Antibody recognition of a DUF4429 domain-containing protein

A methionine sits on a loop of this target, a DUF4429 domain-containing protein, between a leucine and a pair of threonines. The starting antibody Fv meets it with both its heavy chain (HC) and its light chain (LC). All structures here are modeled, so every effect on binding is a prediction and not a measurement.

Target: MAEVIAAQGRNGHVSFDGKTVTITREGFAARISHGRGEKSIPLRQIAAVQMKPVSLMTTGFIQFTVPGEISSKTQKGGRGLDAAADENAVLFLKKQEPEFIALGAAIKSALAEL

Starting design: VH: QVQLQESGAELVRPGASVKLSCKASGYDITDAYMNWVKQRPGQGLEWIGNIVLEEDTLNYNQKFKDKATLTVDKSSNTAYIQLSSPTSEDSAVYYCTRSPDILLYWGQGTTLTVSA VL: DIQLTQSPALMSASPGEKVTMTCSASSSVSYMYWYQQKPRSSPKPWIYLDSNLTSGVPARFSGSGSGTSYSLTISSMEAEDAATYYCQQLSSSSSTFGGGTKLELK

Predicted structure:
Amino acid sequence: MAEVIAAQGRNGHVSFDGKTVTITREGFAARISHGRGEKSIPLRQIAAVQMKPVSLMTTGFIQFTVPGEISSKTQKGGRGLDAAADENAVLFLKKQEPEFIALGAAIKSALAEL
Amino acid sequence: QVQLQESGAELVRPGASVKLSCKASGYDITDAYMNWVKQRPGQGLEWIGNIVLEEDTLNYNQKFKDKATLTVDKSSNTAYIQLSSPTSEDSAVYYCTRSPDILLYWGQGTTLTVSA
Amino acid sequence: DIQLTQSPALMSASPGEKVTMTCSASSSVSYMYWYQQKPRSSPKPWIYLDSNLTSGVPARFSGSGSGTSYSLTISSMEAEDAATYYCQQLSSSSSTFGGGTKLELK
């Protein structure tokens, strides 16, 4: 039985239970940027997980590519929208980064076993 | 959206401390960093330092650690950079810039001239 | 500290020409960013994370490279592309900018 792994970011909370990635927009920063809500992405629907570490001048992010979604970073124009506007992405600060590293590793490992 | 309005051009004598301002208006909750960048003709761009918003953490480029002091007045949404003991090397355009995942918002720049 | 050298410092191109400019690092960098700056204007973010175009950047622009060698390419020069382009390396602990490549319309 897989443990739930979770990470709290600047504009969202992400959890993974072994089968489903759940993005929750409940905090003040998250509600303003994306509104209140929850999005569940089945692991089988994730084509890619992209992770950018926190830099000296910018936030980090985790982003999930789901083929066929209009809001995906795979939109026409090739390079996508800012992660801040992506409903499949969550931004994080330096103090939040360790949880996202662990979460991303777990999701990538689960994807490799499909 | 965030708009950044910087203070007007300054002419100062060497050694006379100077304080430049950057007033933010509008809102983007993903906006996490307030940065200052220096530009001299022929010298390009240099990152001076930043304040990590909500954490109140200060980070300085080591080159500027003894030159620049960064502060924020939260009641007026205004960031400041104070330059100590200015010399002709400090004559430049100073930009404030705010960032979530990229340096998205830029002020118009403040020209500082340090007279001889 | 990582030094960035942009080449050439100055170049010109006619409309329709392919333009390539380079940014070389003194040691391997984590991520490369590019900015466009026109006279009397602040820099604009142009390319982030080596190859991603910021919103509103024309598709004729591309970024490529890794390690110590990066480039910005314009597939077909247009008059509005005349500007100075700066590269920036950005990591968890440092940020440096290149000296710029000024691109002029021939």
């Amino acid at each position: 039985m897989a443990e739930v792994i979770a990470a709290q970011g600047r504009n969202g909370h992400v959890s993974f239970d072994g089968k489903t990635v759940t993005i929750t927009r409940e905090g003040f920063a998250a509600r303003i940027s994306h509104g209140r809500g929850e999005k569940s992405i089945p692991l089988r629907q994730i084509a890619a997980v992209q992770m950018k570490p926190v830099s000296l001048m910018t936030t980090g992010f985790i982003q999930f590519t789901v083929p066929g979604e209009i809001s995906s970073k795979t939109q026409k124009g090739g390079r996508g929208l800012d992660a801040a506007a992506d409903e499949n992405a969550v931004l994080f600060l330096k103090k939040q980064e360790p949880e996202f590293i662990a979460l991303g590793a777990a999701i990538k490992s689960a994807l490799a076993e499909l | 959206q965030v708009q950044l309005q910087e203070s007007g051009a300054e002419l100062v004598r060497p050694g006379a401390s100077v304080k430049l301002s950057c007033k933010a208006s509008g809102y983007d909750i993903t906006d996490a960093y307030m940065n200052w960048v220096k530009q001299r003709p022929g010298q390009g761009l240099e990152w001076i330092g930043n304040i990590v918003l909500e954490e109140d953490t200060l980070n300085y480029n080591q080159k500027f650690k003894d030159k620049a002091t960064l502060t924020v007045d939260k009641s007026s949404n205004t960031a400041y950079i104070q330059l100590s003991s200015p010399t002709s090397e400090d004559s430049a355009v100073y930009y404030c810039t705010r960032s979530p995942d990229i340096l998205l918002y830029w002020g118009q720049g403040t020209t500082l001239t340090v007279s001889a | 500290d990582i030094q960035l050298t942009q080449s050439p410092a100055l170049m010109s191109a006619s409309p329709g020409e392919k333009v390539t400019m380079t940014c070389s690092a003194s040691s391997s960098v984590s991520y490369m960013y590019w900015y466009q700056q026109k006279p009397r204007s602040s820099p604009k973010p142009w390319i982030y994370l080596d190859s991603n175009l910021t919103s509103g950047v024309p598709a004729r622009f591309s970024g490529s490279g890794s390690g110590t060698s990066y480039s910005l390419t314009i597939s077909s020069m247009e008059a509005e592309d005349a500007a100075t382009y700066y590269c920036q390396q950005l990591s968890s602990s440092s940020s440096t900018f290149g000296g710029g490549t000024k691109l002029e319309l021939k």

Numbering is sequential along each chain, and residues without an HC or LC label belong to the target. Each trial is compared with the working design, the best so far, which changes only when a trial improves on it.

1. LC S91P alters a CDR-L3 serine that shares a main-chain hydrogen bond with target L56. The swap is predicted to be damaging, and the complex cannot be modeled reliably. Proline lacks an amide hydrogen and restricts the backbone, either of which could upset that bond.

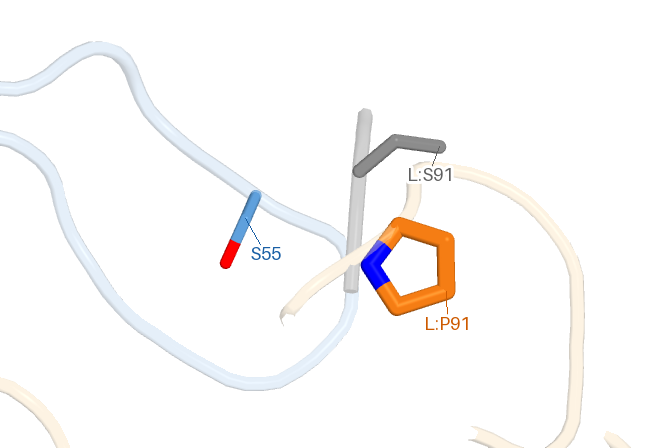
LC S91P beside target S55, with the old side chain gray, the new one orange and target residues blue. Dashes in these pictures mark polar contacts in a single prediction; a bond that most other predictions lack is treated as absent in the text.

2. LC S92N changes the next serine, which only grazes target V54, S55, L56 and K94. Asparagine is predicted to be tolerated, with no clear gain, and is not kept. It brushes the first three just as lightly, suggesting a peripheral position.

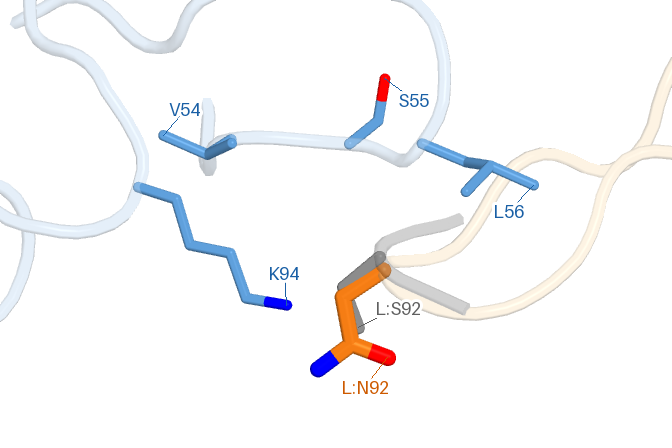
LC S92N with target V54, S55, L56 and K94.

3. HC S99Y + HC L103Q + LC S94Y replaces two CDR-H3 contacts with target M57, the serine's bond to its backbone and the leucine's nonpolar contact, along with a CDR-L3 serine that skims L56. The combination is predicted to be severely damaging and gives no dependable placement. Added bulk or polarity around the methionine could be responsible.

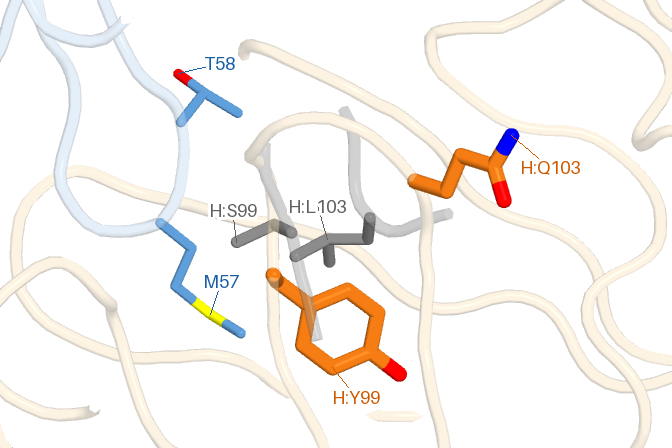
HC S99Y + HC L103Q with target M57 and T58.

4. In HC N35D + HC D101S + LC N52V, the original residues respectively rest against target M57, bond to the A83 backbone near D82, and graze R79. Severe damage is predicted, and the binding geometry becomes uncertain. A charge beside methionine may be costly, but the effects cannot be separated.

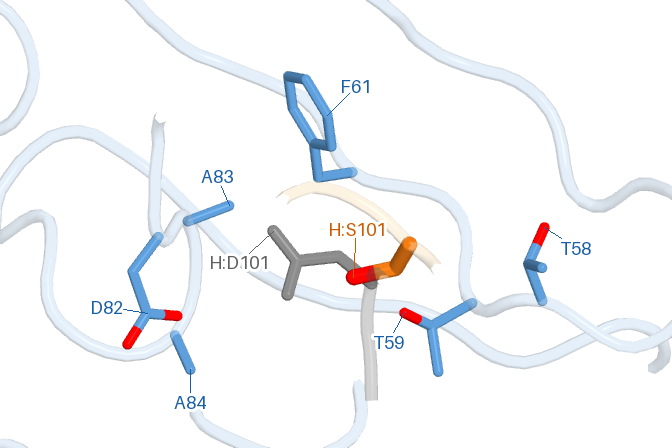
HC D101S with target T58, T59, F61, D82, A83 and A84.

5. HC N50M replaces a CDR-H2 asparagine that hydrogen-bonds to the backbone of target L56. Alone, this swap is predicted to be severely damaging. No trustworthy arrangement emerges, plausibly because the longer methionine cannot supply the amide's bond.

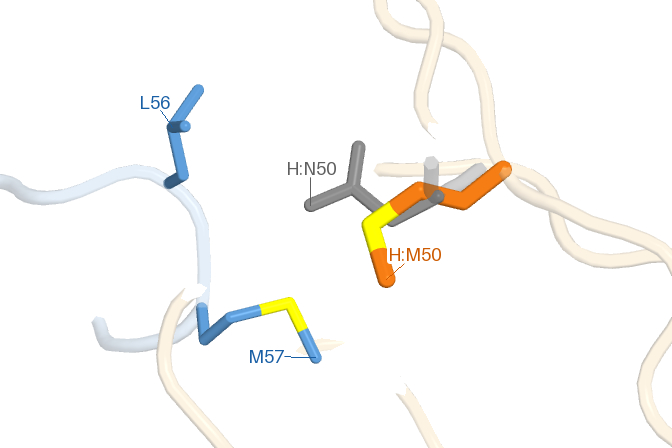
HC N50M with target L56 and M57.

6. HC P100A changes a CDR-H3 proline whose main chain pairs with that of target T59. The prediction is damaging, with the docking unresolved. Alanine could make the same bond, so it may instead support the loop's shape less well.

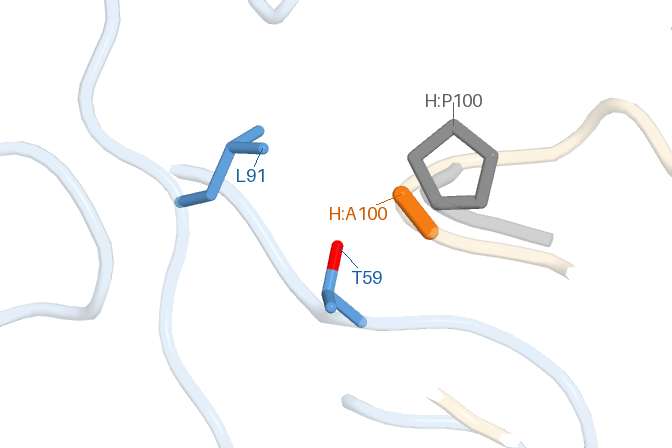
HC P100A with target T59 and L91.

7. HC D101T removes the aspartate that bonds to the target A83 backbone while lying near the like charge of D82. Threonine is predicted to be damaging and leaves the complex poorly defined. The aspartate's bond or shape may outweigh any repulsion.

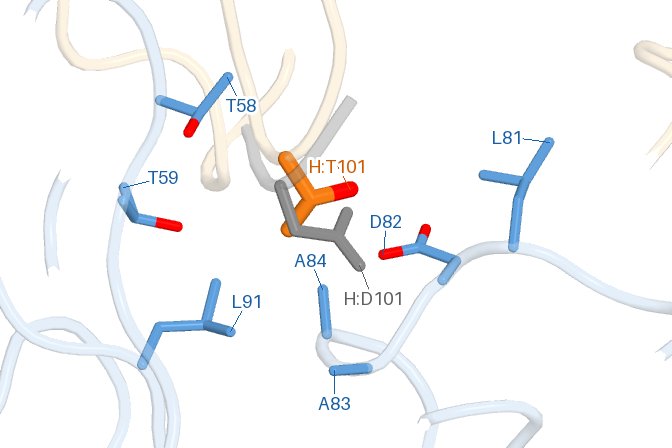
HC D101T with target T58, T59, L81, D82, A83, A84 and L91.

8. HC D31E + HC P100T + LC S30P alters a CDR-H1 residue whose backbone bonds to target R10, the proline paired with T59, and a CDR-L1 serine with no lasting contact. This set is predicted to be advantageous and becomes the working design. HC E31 keeps the R10 bond, and HC T100 adds a further backbone bond to T59. HC E54 and HC E55 reach K95 and K94, and HC D101 meets L91. Better polar pairing may explain the gain, though no swap can be credited alone.

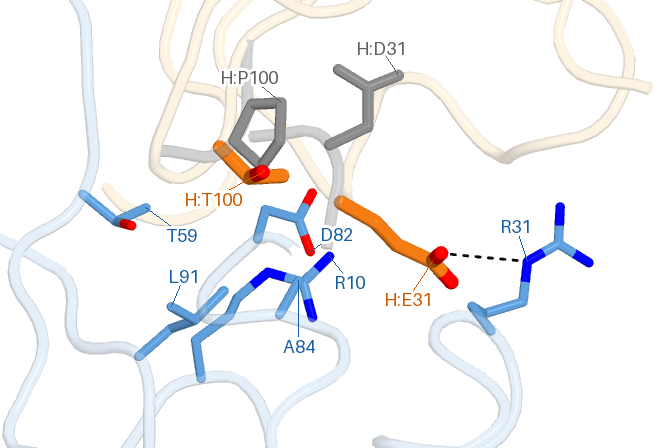
HC P100T + HC D31E with target R10, R31, T59, D82, A84 and L91.

9. LC D50A removes a CDR-L2 carboxylate that forms a salt bridge with target K76 in the working design. The modeled effect is damaging. Alanine makes no lasting contact, and LC L53 loses its main-chain bond to G78, so the charge pair probably helps secure this edge.

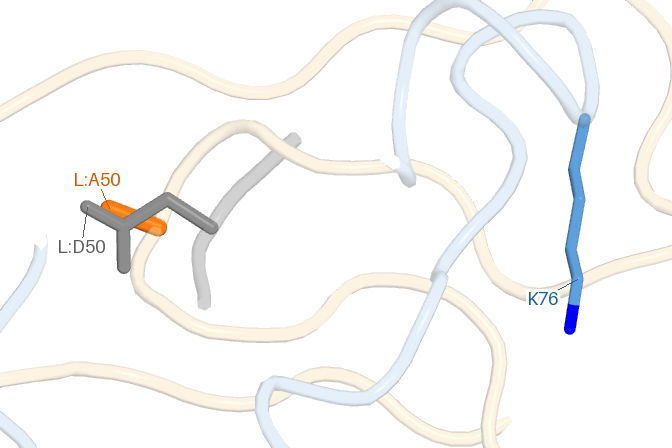
LC D50A with target K76.

10. HC Y33I replaces a CDR-H1 tyrosine that lies across target L56 through T59 and bonds to the T58 backbone. Isoleucine is predicted to be damaging. It touches M57, T58, T59 and L93 but loses L56 and the bond, while the T59 main-chain pairing moves from HC T100 to HC D101. A branched side chain seems a poor substitute for the broad ring.

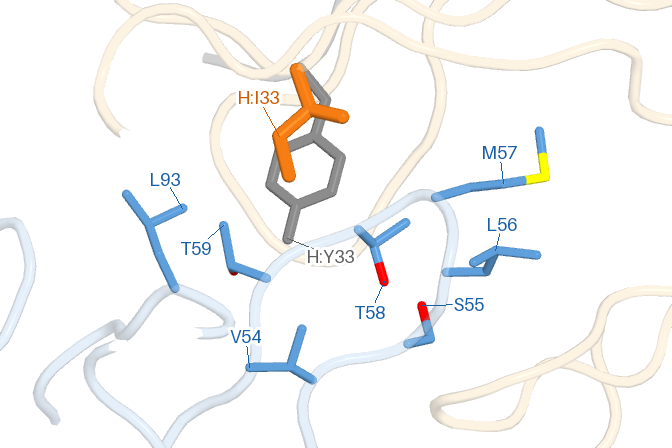
HC Y33I with target V54 through T59 and L93.

11. HC L103D + LC Y48A + LC L53M changes a leucine against target M57, a framework tyrosine bonded to the L81 backbone, and a CDR-L2 leucine paired through its main chain with G78 and G80. Together they are predicted to be severely damaging, and no reliable complex results. Charge near the methionine and loss of the tyrosine are both plausible causes.

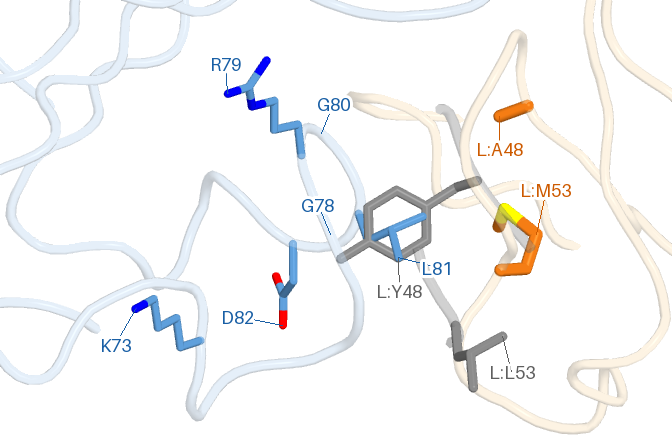
LC Y48A + LC L53M with target K73 and G78 through D82.

12. HC D101N neutralizes the aspartate near target D82, which now touches A83 and L91 as well as bonding to the A83 backbone. Even this conservative swap is predicted to be damaging. Asparagine bonds to D82 and retains L91, but the A83 contacts go, as do bonds elsewhere to K95 and G78. Relieving the like-charge pair apparently does not repay those losses.

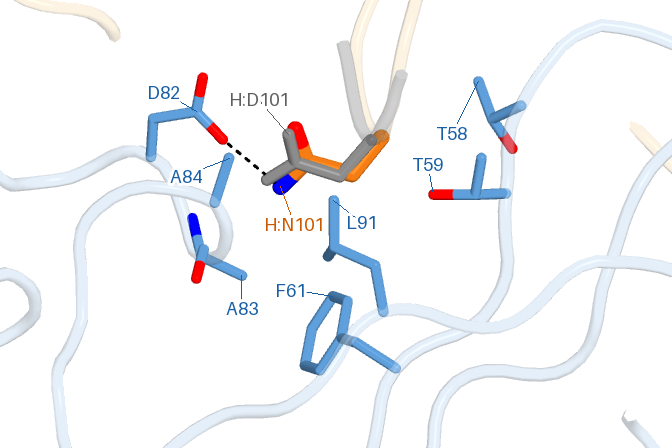
HC D101N with target T58, T59, F61, D82, A83, A84 and L91.

13. HC G26V + HC E31S + LC Y31S changes a glycine without steady target contact, the glutamate whose backbone bonds to R10, and a CDR-L1 tyrosine against K52. The trio is predicted to be damaging. HC S31 merely grazes R10, though HC I29 picks up a bond to it, and LC S31 loses touch with the target. Shorter side chains may leave the rim less well covered.

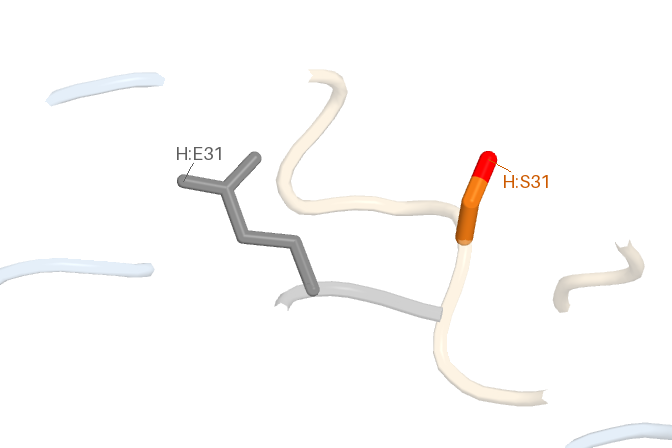
HC E31S, with the old binder superposed on the new pose and no target residue near enough to draw.

14. HC G26Y + HC D101F + HC L103I replaces the same glycine, the aspartate beside target A83 and L91, and the leucine against M57. The predicted result is damaging. The new tyrosine finds no partner, the phenylalanine spreads over T59, F61, A83, A84 and L91, and the isoleucine meets G80 instead of M57. Lost bonds to K95 and G78 may offset the broader nonpolar contact.

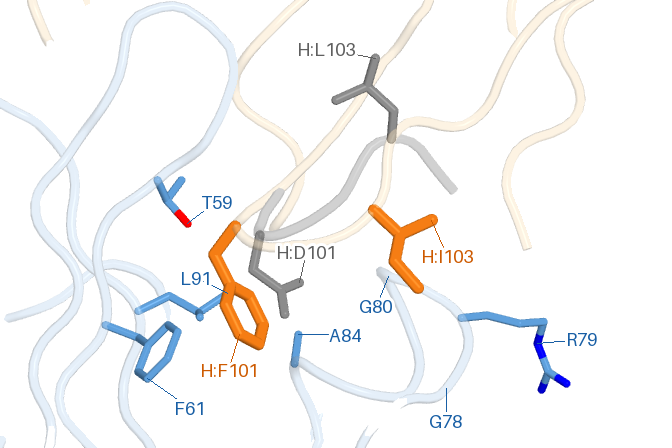
HC D101F + HC L103I with target T59, F61, G78, R79, G80, A84 and L91.

15. HC Y27L + HC N35D + LC L49F alters a tyrosine now clear of the target, the asparagine against M57, and a CDR-L2 leucine against K52 and F61. These swaps are predicted to be severely damaging, leaving the placement uncertain. HC N35D also appears in trial 4, which makes it a suspect, but it is never tested alone.

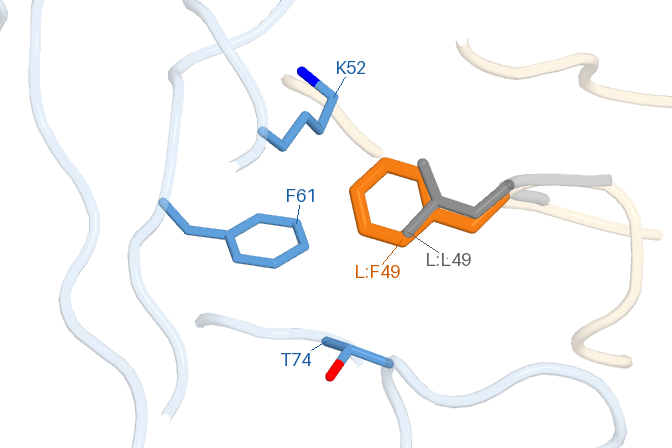
LC L49F with target K52, F61 and T74, the variant superposed on the earlier design's pose.

16. HC Y33R puts arginine in place of the tyrosine that spans target L56 through T59 and bonds to T58. It is predicted to be damaging. Arginine keeps that bond and the contacts from M57 to T59, but loses L56, and the bonds elsewhere to K95 and G78 disappear. Hydrogen bonding alone seems insufficient to replace the ring.

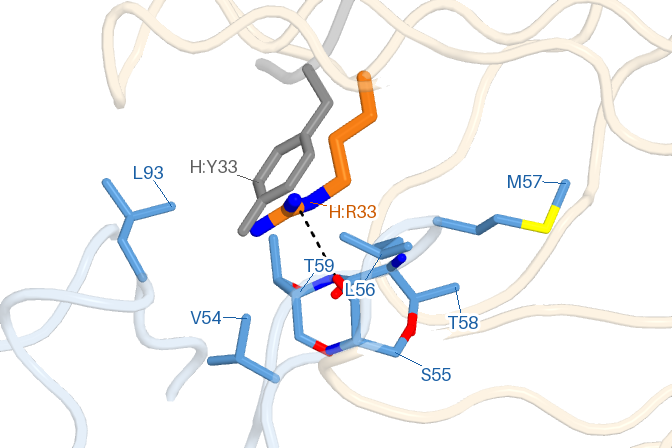
HC Y33R with target V54 through T59 and L93.

17. HC L104I changes a CDR-H3 leucine that has no steady target contact. The swap is predicted to be advantageous and joins the working design. Isoleucine nestles against target M57 and T58, and HC N35 gains a bond to the L56 backbone. HC Y33 trades its L56 contact and T58 bond for contacts with V54 and L93. Branching nearer the backbone probably improves the fit around the methionine.

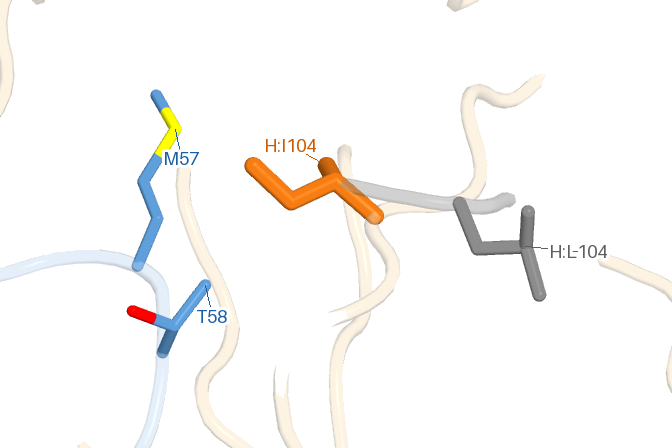
HC L104I with target M57 and T58, the old binder superposed on the new pose.

18. HC Y33H + LC Y48L + LC L90V shrinks three residues: the tyrosine covering target V54, M57, T58, T59 and L93, the tyrosine against G80 and L81, and a CDR-L3 leucine against S55 and M57. The model predicts a damaging effect. Histidine reaches only M57 and T58, and LC L48 loses contact, including the L81 backbone bond. Valine keeps both partners, so the lost tyrosines are the likelier cause.

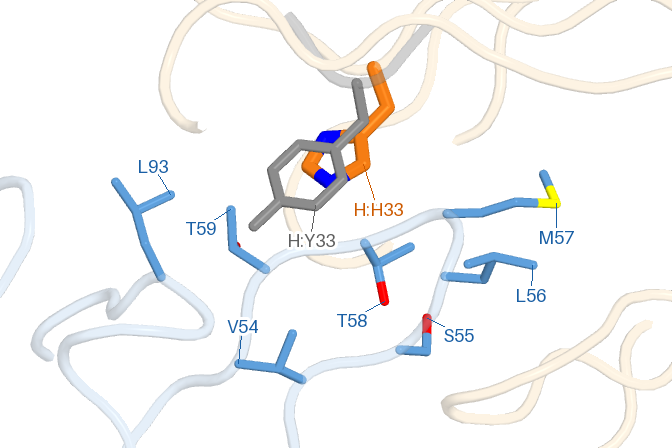
HC Y33H with target V54 through T59 and L93.

The best design overall comes from trial 17 and carries HC D31E + HC P100T + HC L104I + LC S30P. It is predicted to bind far better than the start, with moderate confidence in the modeled interface.

Final design: VH: QVQLQESGAELVRPGASVKLSCKASGYDITEAYMNWVKQRPGQGLEWIGNIVLEEDTLNYNQKFKDKATLTVDKSSNTAYIQLSSPTSEDSAVYYCTRSTDILIYWGQGTTLTVSA VL: DIQLTQSPALMSASPGEKVTMTCSASSSVPYMYWYQQKPRSSPKPWIYLDSNLTSGVPARFSGSGSGTSYSLTISSMEAEDAATYYCQQLSSSSSTFGGGTKLELK

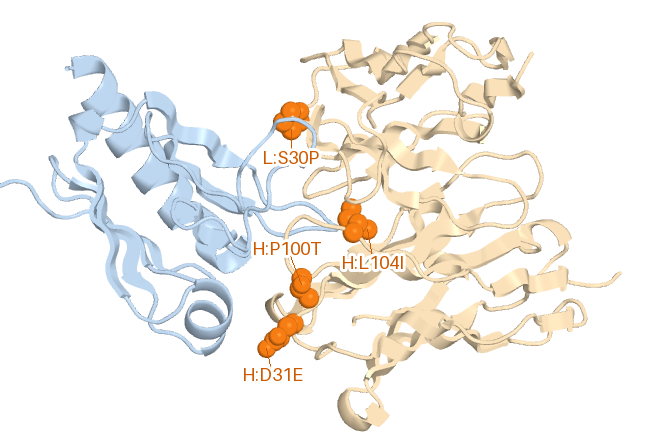
The final complex, with the target pale blue, the binder pale orange and side chains that differ from the start as orange spheres.

The predictions favor a binder that surrounds target M57 with uncharged side chains while hydrogen-bonding to the neighboring backbone. HC I104 and LC L90 provide aliphatic surface, and HC Y33 provides a broad aromatic face. The amides of HC N35 and HC N50, with the main chain of LC S91, hold the L56 backbone.

Around this center, they favor aspartate at HC 101, whose main chain pairs with target T59 in the final model, and acidic HC E54 opposite R10. Nonpolar HC I102 and LC L49 cover K52 and F61, and tyrosines at LC 31 and LC 48 meet K52 and the L81 backbone. Aspartate at LC 50 is also preferred to alanine.

The predictions disfavor proline at LC 91, methionine at HC 50, alanine at HC 100, and every tested replacement of HC Y33 or HC D101. New charge or much greater bulk beside target M57 also looks risky, although that evidence comes only partly from single swaps.